# Mutating a nanobody against an HTH HARE-type domain protein

The target is an HTH HARE-type domain-containing protein from Lentisphaerota.

Target sequence: MKESEIRKIIFQTMETHLELQLRAIRQMIGTEELPPPVRIKRGLRKDSLVDLSVKILEDAGEPLHLNQISKTLMEKYGRVADRDSLASSLGKKAKDGELLVMKGGGVFDLKRKAVRK

Starting nanobody, numbered sequentially rather than by an antibody scheme: QVQLVESGGGSVQAGGSLRLSCAASGSISSFSILAWFRQAPGKGREGVAVIYNGNSLTDAVKGRFTISQDNAKNTLYLQMNSLKPEDTAMYYCAAINLKRGGDYDVWGGNANYWGQGTQVTVSS

In silico complex, binder last:
């Protein structure tokens, strides 16, 4: 192995170490900019997609199609979700009958009594 | 591994139009989320437009920008109309793998792959 190849390996190792140190420092000084830790906290995330969808319907005051709910999730809350999973979650919540009702054709509305929680 | 390269930036007068392109080295159809972000000097990076499985989700620019993809050309586009000086920024193409059942926080500003950016300057 040539001296130049050994030198490249040494510098590559040093670069990796420095990158790890820099990442650690940025985490300490830029904590306000860090994304929140990823945890397995079902239902304990700040706002679930279902919770946000209920809020969207509340703010609209009228039934909305899933496409409009999805669009508002992105525009107002910056959340993009798997469309089939969102439809399934809202549909399951509508079958529970406590917060949502399914109007057909992918349209959801609030169950009016639940709006006052 | 995917490489993204933006093009089509430049200087334009207010009220003008530009079309940005993002060429990919790998298949863009494999990503459930494709997006354009922008960052103006001294400001944070912000999402401009998002496309999810071929369905566009227009954001804070109130319908002035239209995102689209051409899978045959393996290219993502951003059509920018009615440009204003506040649209001046570095524009980035991004690709995100959204796992089934997951959600993506656009305001978190993270993506799996980023382009190098293309400058757009709008003069009054």
């Amino acid at each position: 192995m040539k001296e130049s190849e050994i030198r490249k390996i040494i510098f590559q190792t040093m670069e990796t170490h420095l990158e790890l140190q820099l990442r650690a420092i940025r985490q300490m000084i830029g904590t306000e900019e860090l994304p929140p830790p990823v945890r397995i906290k079902r239902g304990l995330r700040k706002d679930s997609l279902v919770d946000l969808s209920v809020k969207i319907l509340e703010d609209a005051g009228e039934p909305l199609h899933l496409n409009q709910i999805s669009k508002t999730l992105m525009e107002k809350y910056g959340r993009v979700a798997d469309r089939d999973s969102l439809a399934s979650s809202l549909g399951k919540k509508a079958k529970d009958g406590e917060l949502l009702v399914m109007k057909g054709g992918g349209v959801f509305d609030l169950k009016r009594k639940a709006v006052r929680k | 591994q995917v490489q993204l390269v933006e093009s089509g930036g430049g200087s334009v007068q207010a009220g003008g139009s530009l079309r940005l392109s993002c060429a990919a080295s790998g298949s863009i159809s494999s990503f459930s989320i494709l997006a354009w972000f922008r960052q103006a000097p001294g400001k944070g990076r912000e999402g401009v437009a998002v496309i999810y499985n071929g369905n566009s989700l227009t954001d804070a620019v109130k319908g002035r920008f239209t995102i689209s993809q051409d899978n045959a050309k393996n290219t993502l586009y951003l059509q920018m109309n009615s440009l204003k000086p506040e649209d001046t920024a570095m524009y980035y193409c991004a690709a995100i793998n959204l796992k089934r059942g997951g959600d993506y926080d656009v305001w978190g500003g993270n993506a799996n792959y980023w382009g190098q950016g293309t400058q757009v300057t709008v003069s009054s």

All structures and binding effects here are computed, and only experiments could confirm them.

## Y52W/L57I/G102L

Y52W/L57I/G102L underperforms in silico against the starting design, which serves as the reference. In the binder's CDR2, Y52 rests against target V80 and hydrogen-bonds to the backbone of target R83, while L57 touches target M74. G102 in CDR3 only grazes the target. Tryptophan lacks the tyrosine hydroxyl, and leucine may crowd the glycine's site, but the variant has no reliable pose to confirm either idea.

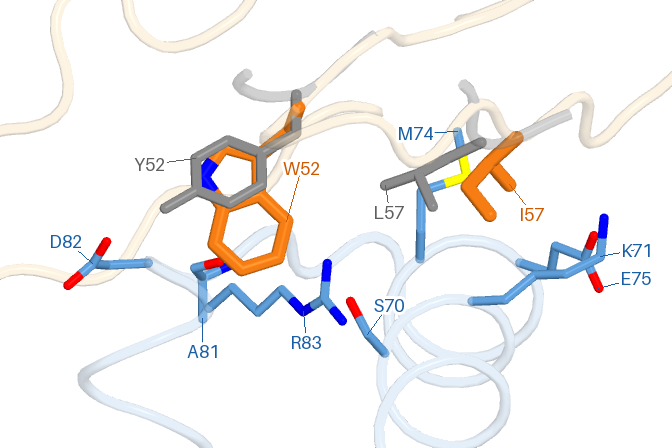
Y52W/L57I overlaid on the reference pose near target M74 and R83, with old side chains gray, new ones orange and target residues blue. Each close-up shows one of several predicted models, with close polar atoms joined by dashes; the description keeps to bonds found in a majority of the models.

## L57F/L98A/V106S

Predicted affinity decreases sharply with L57F/L98A/V106S. In the reference's CDR3, L98 lies against target A81 and D82, and V106 meets target G78 through both packing and a backbone hydrogen bond. Alanine and serine remove nonpolar surface, while phenylalanine adds bulk beside target M74. Any of these could contribute, and the variant cannot be placed with confidence.

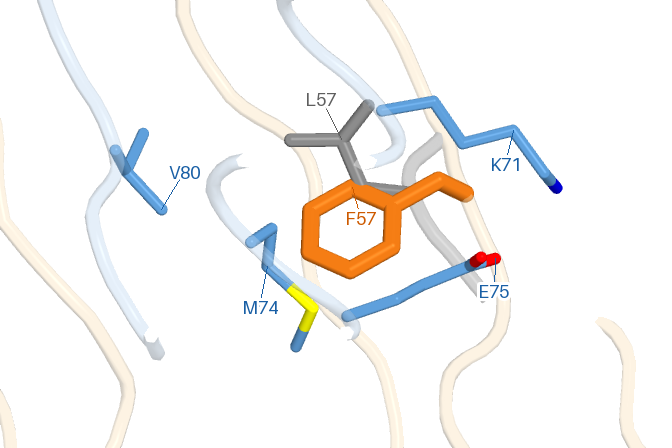
L57F superimposed on the reference pose, with target K71, M74, E75 and V80.

## Y52H/L57N/L98V

Y52H/L57N/L98V is expected to be a weaker binder. Histidine has less reach than tyrosine toward target V80 and R83, asparagine puts a polar amide beside target M74, and valine shortens the side chain facing target A81 and D82. Poorer nonpolar packing is a plausible cause, though the new contacts are uncertain.

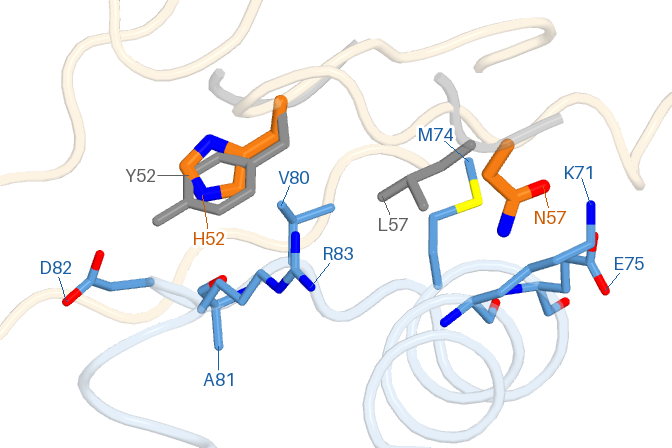
Y52H/L57N laid onto the reference pose near target M74, V80 and R83.

## D59P/D105S

The pair D59P/D105S is inferior by the score. Binder D59 in CDR2 just brushes target M74 and E75, whereas D105 in CDR3 sits against target R79. Serine gives up a negative charge near that arginine, and proline restricts the backbone. No dependable pose emerges, and the two effects cannot be separated.

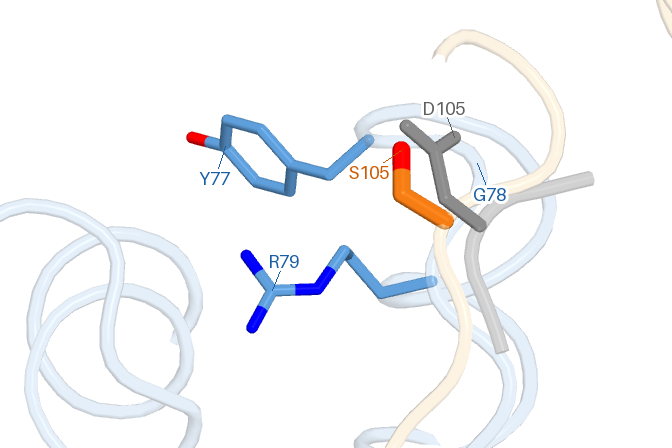
D105S beside target Y77, G78 and R79.

## D103W/D105N

D103W/D105N is predicted to be damaging. In the reference, CDR3 residue D103 forms salt bridges with target R45 and R79 and touches target L49 and A81. Tryptophan cannot form those bridges, and asparagine at 105 removes the other acid next to target R79. The variant's pose is unresolved, but this basic patch probably prefers a negative partner.

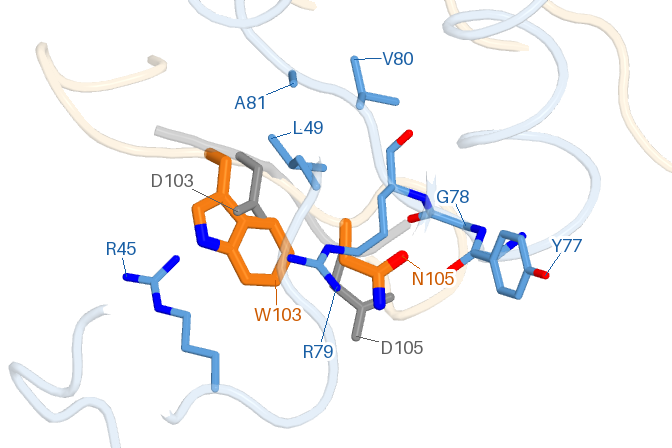
D103W/D105N overlaid on the reference pose near target R45, L49 and R79.

## N110E/N112D

With N110E/N112D, predicted affinity increases, and this variant becomes the reference. Neither CDR3 position holds a steady target contact before or after, but the pose moves. Binder L98 gains target V80, W107 gains target M74, and G102 makes a backbone hydrogen bond with target D82. Lost are the bond from binder Y52 to target R83 and the packing of L57 on target M74 and D103 on target A81.

The added negative charge may suit the target's many lysines and arginines at longer range, although no direct contact explains the gain.

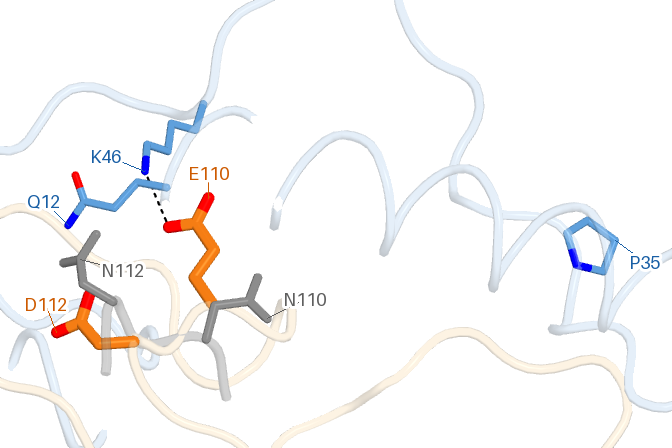
N110E/N112D with target Q12, P35 and K46.

## N97K/Y104V

N97K/Y104V underperforms by a wide margin in silico and yields no trustworthy pose. In CDR3, N97 has no lasting target contact, while Y104 pairs backbone to backbone with target V80. Valine retains the atoms for that hydrogen bond, so the old contacts do not explain the loss. The aromatic ring may support the loop, or the new lysine may disturb it.

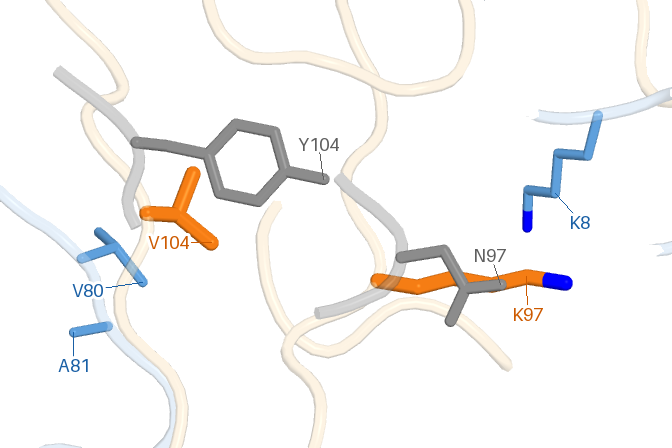
N97K/Y104V laid onto the reference pose, with target K8, V80 and A81.

## S56A/I96T/K99R

S56A/I96T/K99R is inferior to the reference by the score. Binder positions 56 in CDR2 and 96 in CDR3 stay clear of the target, and R99 skims target D82 as the lysine did. The pose shifts, bringing binder L57 against target M74 and E75. These contacts do not account for the decline; one possibility is that polar threonine supports the base of CDR3 less well than isoleucine.

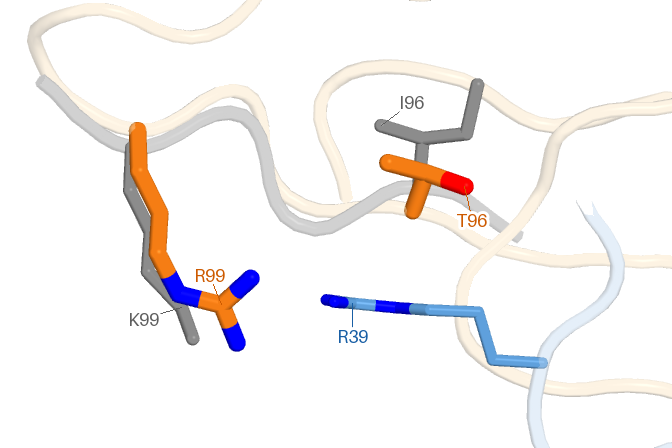
I96T/K99R near target R39, with the old binder overlaid on the new pose.

## L98E/W107M

L98E/W107M is expected to be a much weaker binder. In the reference, L98 covers target V80, A81 and D82, and W107 in CDR3 lies on target M74 and G78. Glutamate would put a charge against nonpolar residues and beside another acid, while methionine cannot supply tryptophan's broad, flat face. Both explanations are inferences, since the variant's placement is uncertain.

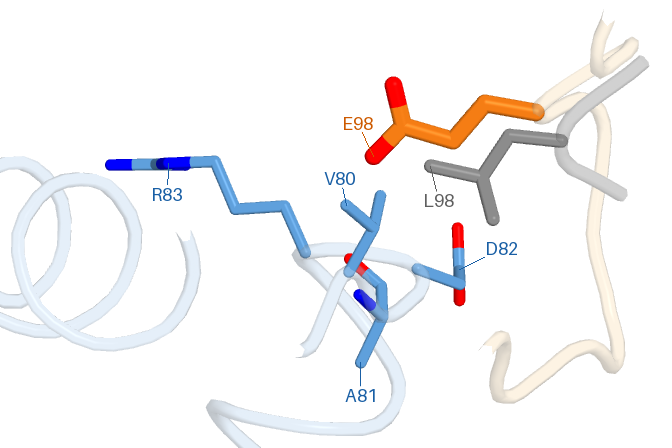
L98E superimposed on the reference pose beside target V80, A81 and D82.

## K99S/G102Y

K99S/G102Y is predicted to be tolerated, with about the same outcome as the reference, and is not carried forward. Serine loses the faint contact with target D82. Position 102 trades its backbone bond to that residue for ring packing against target P36 and P37.

In the shifted pose, binder L57 reaches target E75, Y92 reaches target L20, and R100 hydrogen-bonds to the backbone of target L34, but G101 loses its bond to target S85. The gains and losses appear to cancel.

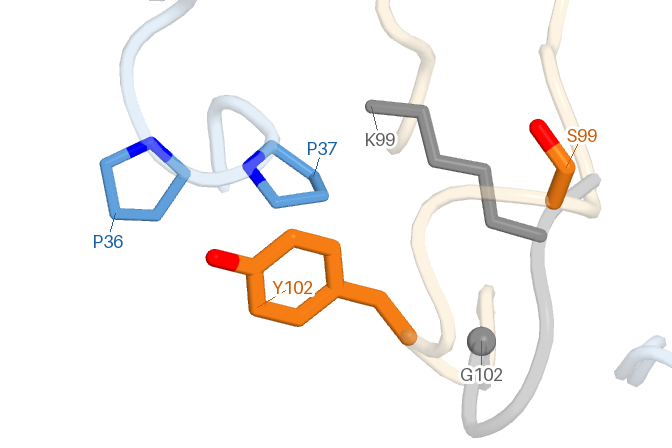
K99S/G102Y near target P36 and P37, with the old binder laid onto the new pose.

## R100H/Y104T/Y113R

The CDR3 mutations R100H/Y104T/Y113R are predicted to be highly damaging, and leave no credible pose. Binder R100 only grazes target D82 and S85, Y113 has no steady contact, and Y104 bonds to target V80 through its backbone. Like Y104V, Y104T replaces the ring with a small branched side chain. That shared feature suggests the tyrosine matters, but neither variant isolates it.

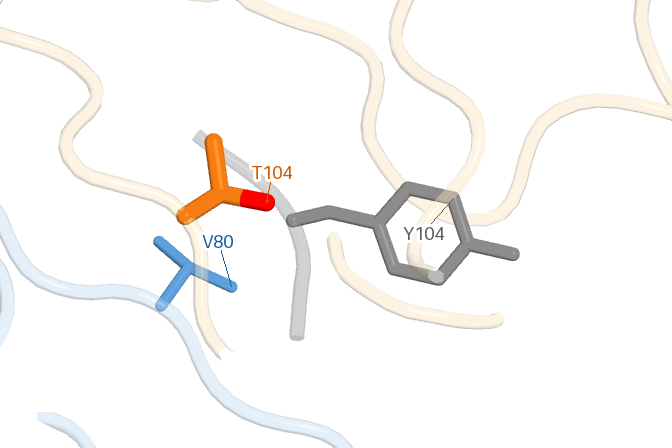
Y104T beside target V80.

## G54S/K99R/G102Y

G54S/K99R/G102Y outperforms the reference in silico and replaces it. The pose shifts, and S54 in CDR2 lightly touches target E75. Binder R99 and Y102 both settle against target P37, in place of the earlier contacts with target D82.

Proline offers a good surface for an aromatic ring and for the long arm of arginine. Yet K99R and G102Y each appeared earlier in variants that brought no gain, so the benefit may depend on their pairing or on G54S.

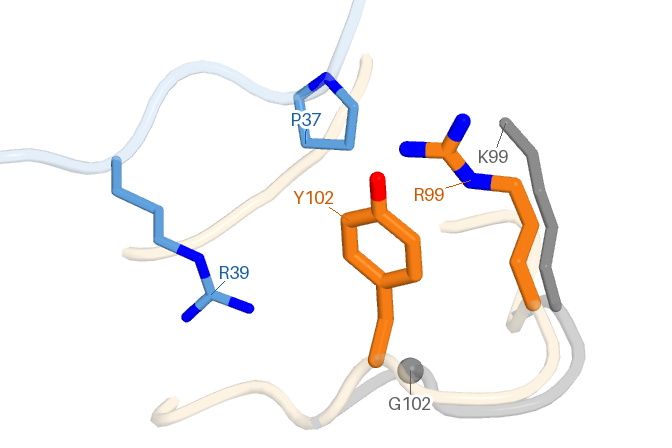
K99R/G102Y with target P37 and R39, the old binder superimposed on the new pose.

## I33V/N55T/S56A

I33V/N55T/S56A is superior by the score and becomes the new reference. In CDR1, V33 keeps isoleucine's contact with target V80. In CDR2, T55 now brushes target M74 and E75, and A56 fits against both, where serine had scarcely touched them. As the pose adjusts, binder Y52 hydrogen-bonds to the backbone of target A81, V106 gains target V80, and W107 gains target Y77.

A methyl group plausibly suits the methionine surface. However, S56A made no contact in the earlier S56A/I96T/K99R variant, so any benefit probably depends on the pose and its companion mutations.

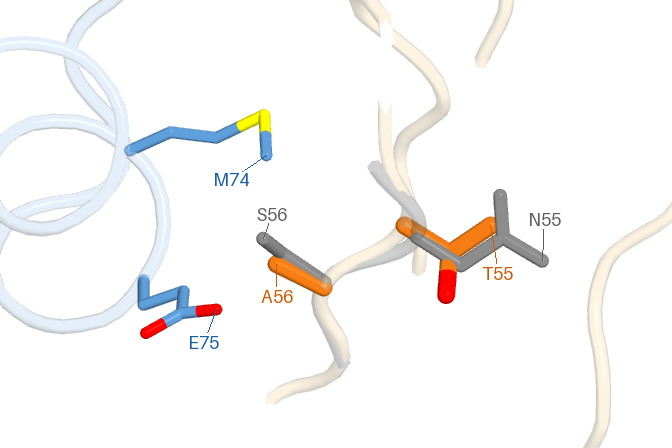
N55T/S56A beside target M74 and E75, with the old binder overlaid on the new pose.

## R99P/G108R/D112W

Predicted affinity decreases steeply for R99P/G108R/D112W, and no reliable pose is found. In the current reference, R99 lightly touches target P37 and D82, D112 rests on target P37, and G108 makes no steady contact. Adding proline and removing glycine could both distort CDR3. Tryptophan also replaces a small acid with a bulky ring near a basic stretch of the target.

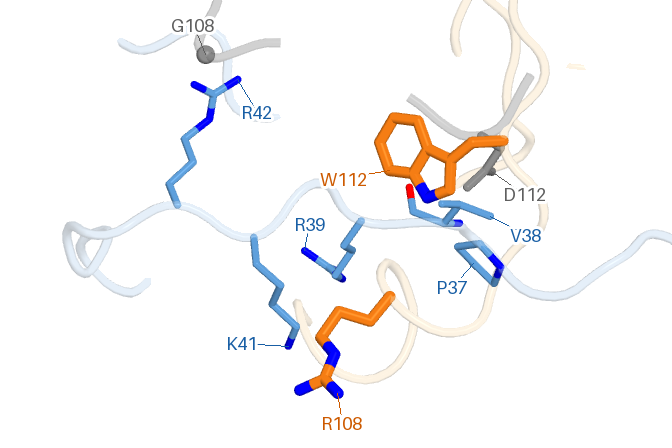
G108R/D112W laid onto the reference pose near target P37, R39, K41 and R42.

## S54F/I96M

S54F/I96M is expected to bind more weakly than the reference. Binder S54 only skims target K71 and M74, whereas phenylalanine lies firmly against target K71. Methionine at 96 loses isoleucine's slight contact with target V80. The added packing does not bring an overall gain. Both variants that replace I96 fare worse, hinting at a structural role, though other mutations accompany each.

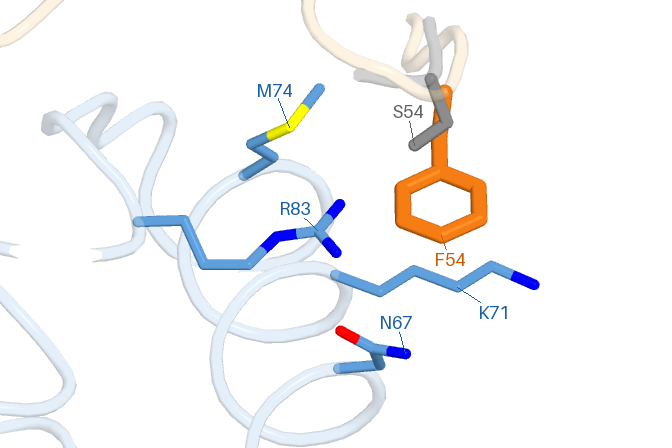
S54F with target N67, K71, M74 and R83.

## S54M/L98Y/D105K

S54M/L98Y/D105K is far inferior by the score, and its pose is undetermined. Methionine enlarges a binder position at the edge of target K71 and M74. Tyrosine may be too large for leucine's place against target V80, A81 and D82. Lysine at 105 reverses the charge next to target R79, probably causing repulsion.

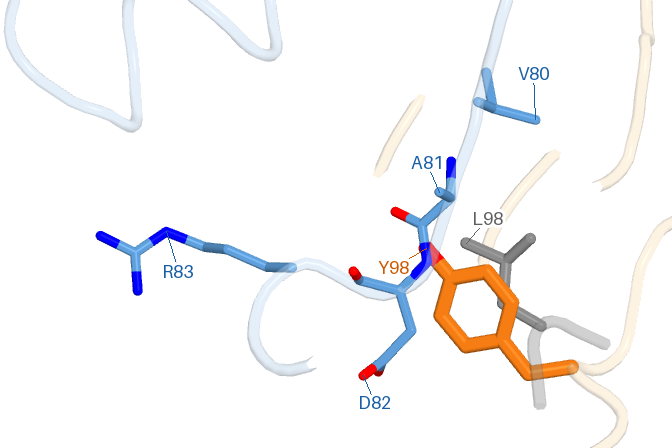
L98Y overlaid on the reference pose beside target V80, A81, D82 and R83.

## The resulting design

The best design carries I33V/G54S/N55T/S56A/K99R/G102Y/N110E/N112D. It is predicted to be a much stronger binder than the starting nanobody, with moderate confidence in its modelled interface.

Final sequence: QVQLVESGGGSVQAGGSLRLSCAASGSISSFSVLAWFRQAPGKGREGVAVIYNSTALTDAVKGRFTISQDNAKNTLYLQMNSLKPEDTAMYYCAAINLRRGYDYDVWGGEADYWGQGTQVTVSS

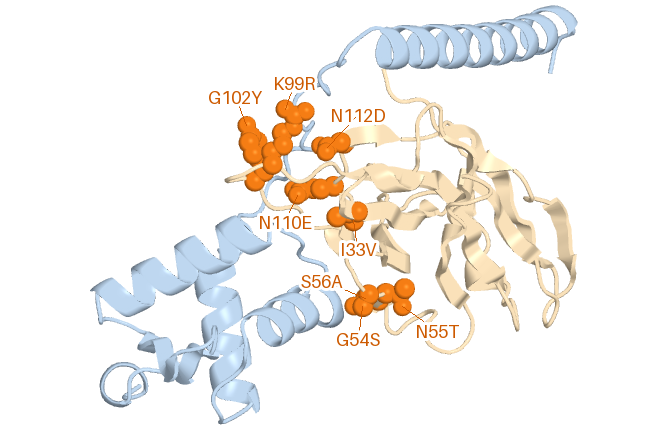
The whole final complex, with the target pale blue, the binder pale orange and side chains that differ from the start as orange spheres.

## What the target wants from a binder

The predictions favor a CDR3 that follows the target loop from G78 to D82. Binder Y104 and V106 make backbone hydrogen bonds to target V80 and G78, respectively, and G101 bonds to target S85. Nonpolar side chains surround this core: binder V33, Y52, L98 and V106 meet target V80, while W107 covers target Y77 and G78. Leucine appears best suited to 98, since variants with smaller, acidic or aromatic replacements all fare worse.

On the neighboring helix, target M74 is served by binder V50, Y52 and a small A56. Elsewhere, target P37 accepts the rings of binder Y102 and Y104, along with D112. Acids are favored near the target's basic residues: binder D103 forms a salt bridge with target R79, D105 lies against that same arginine, and E110 pairs with target K46 in the final model.

The predictions argue against removing or reversing those charges, replacing the rings at binder positions 52, 104 and 107, or introducing proline at 59 or 99. Extra bulk at 54 and substitutions at 96 also appear only in poorer variants. Because every variant combines mutations, these preferences are inferences from groups of changes.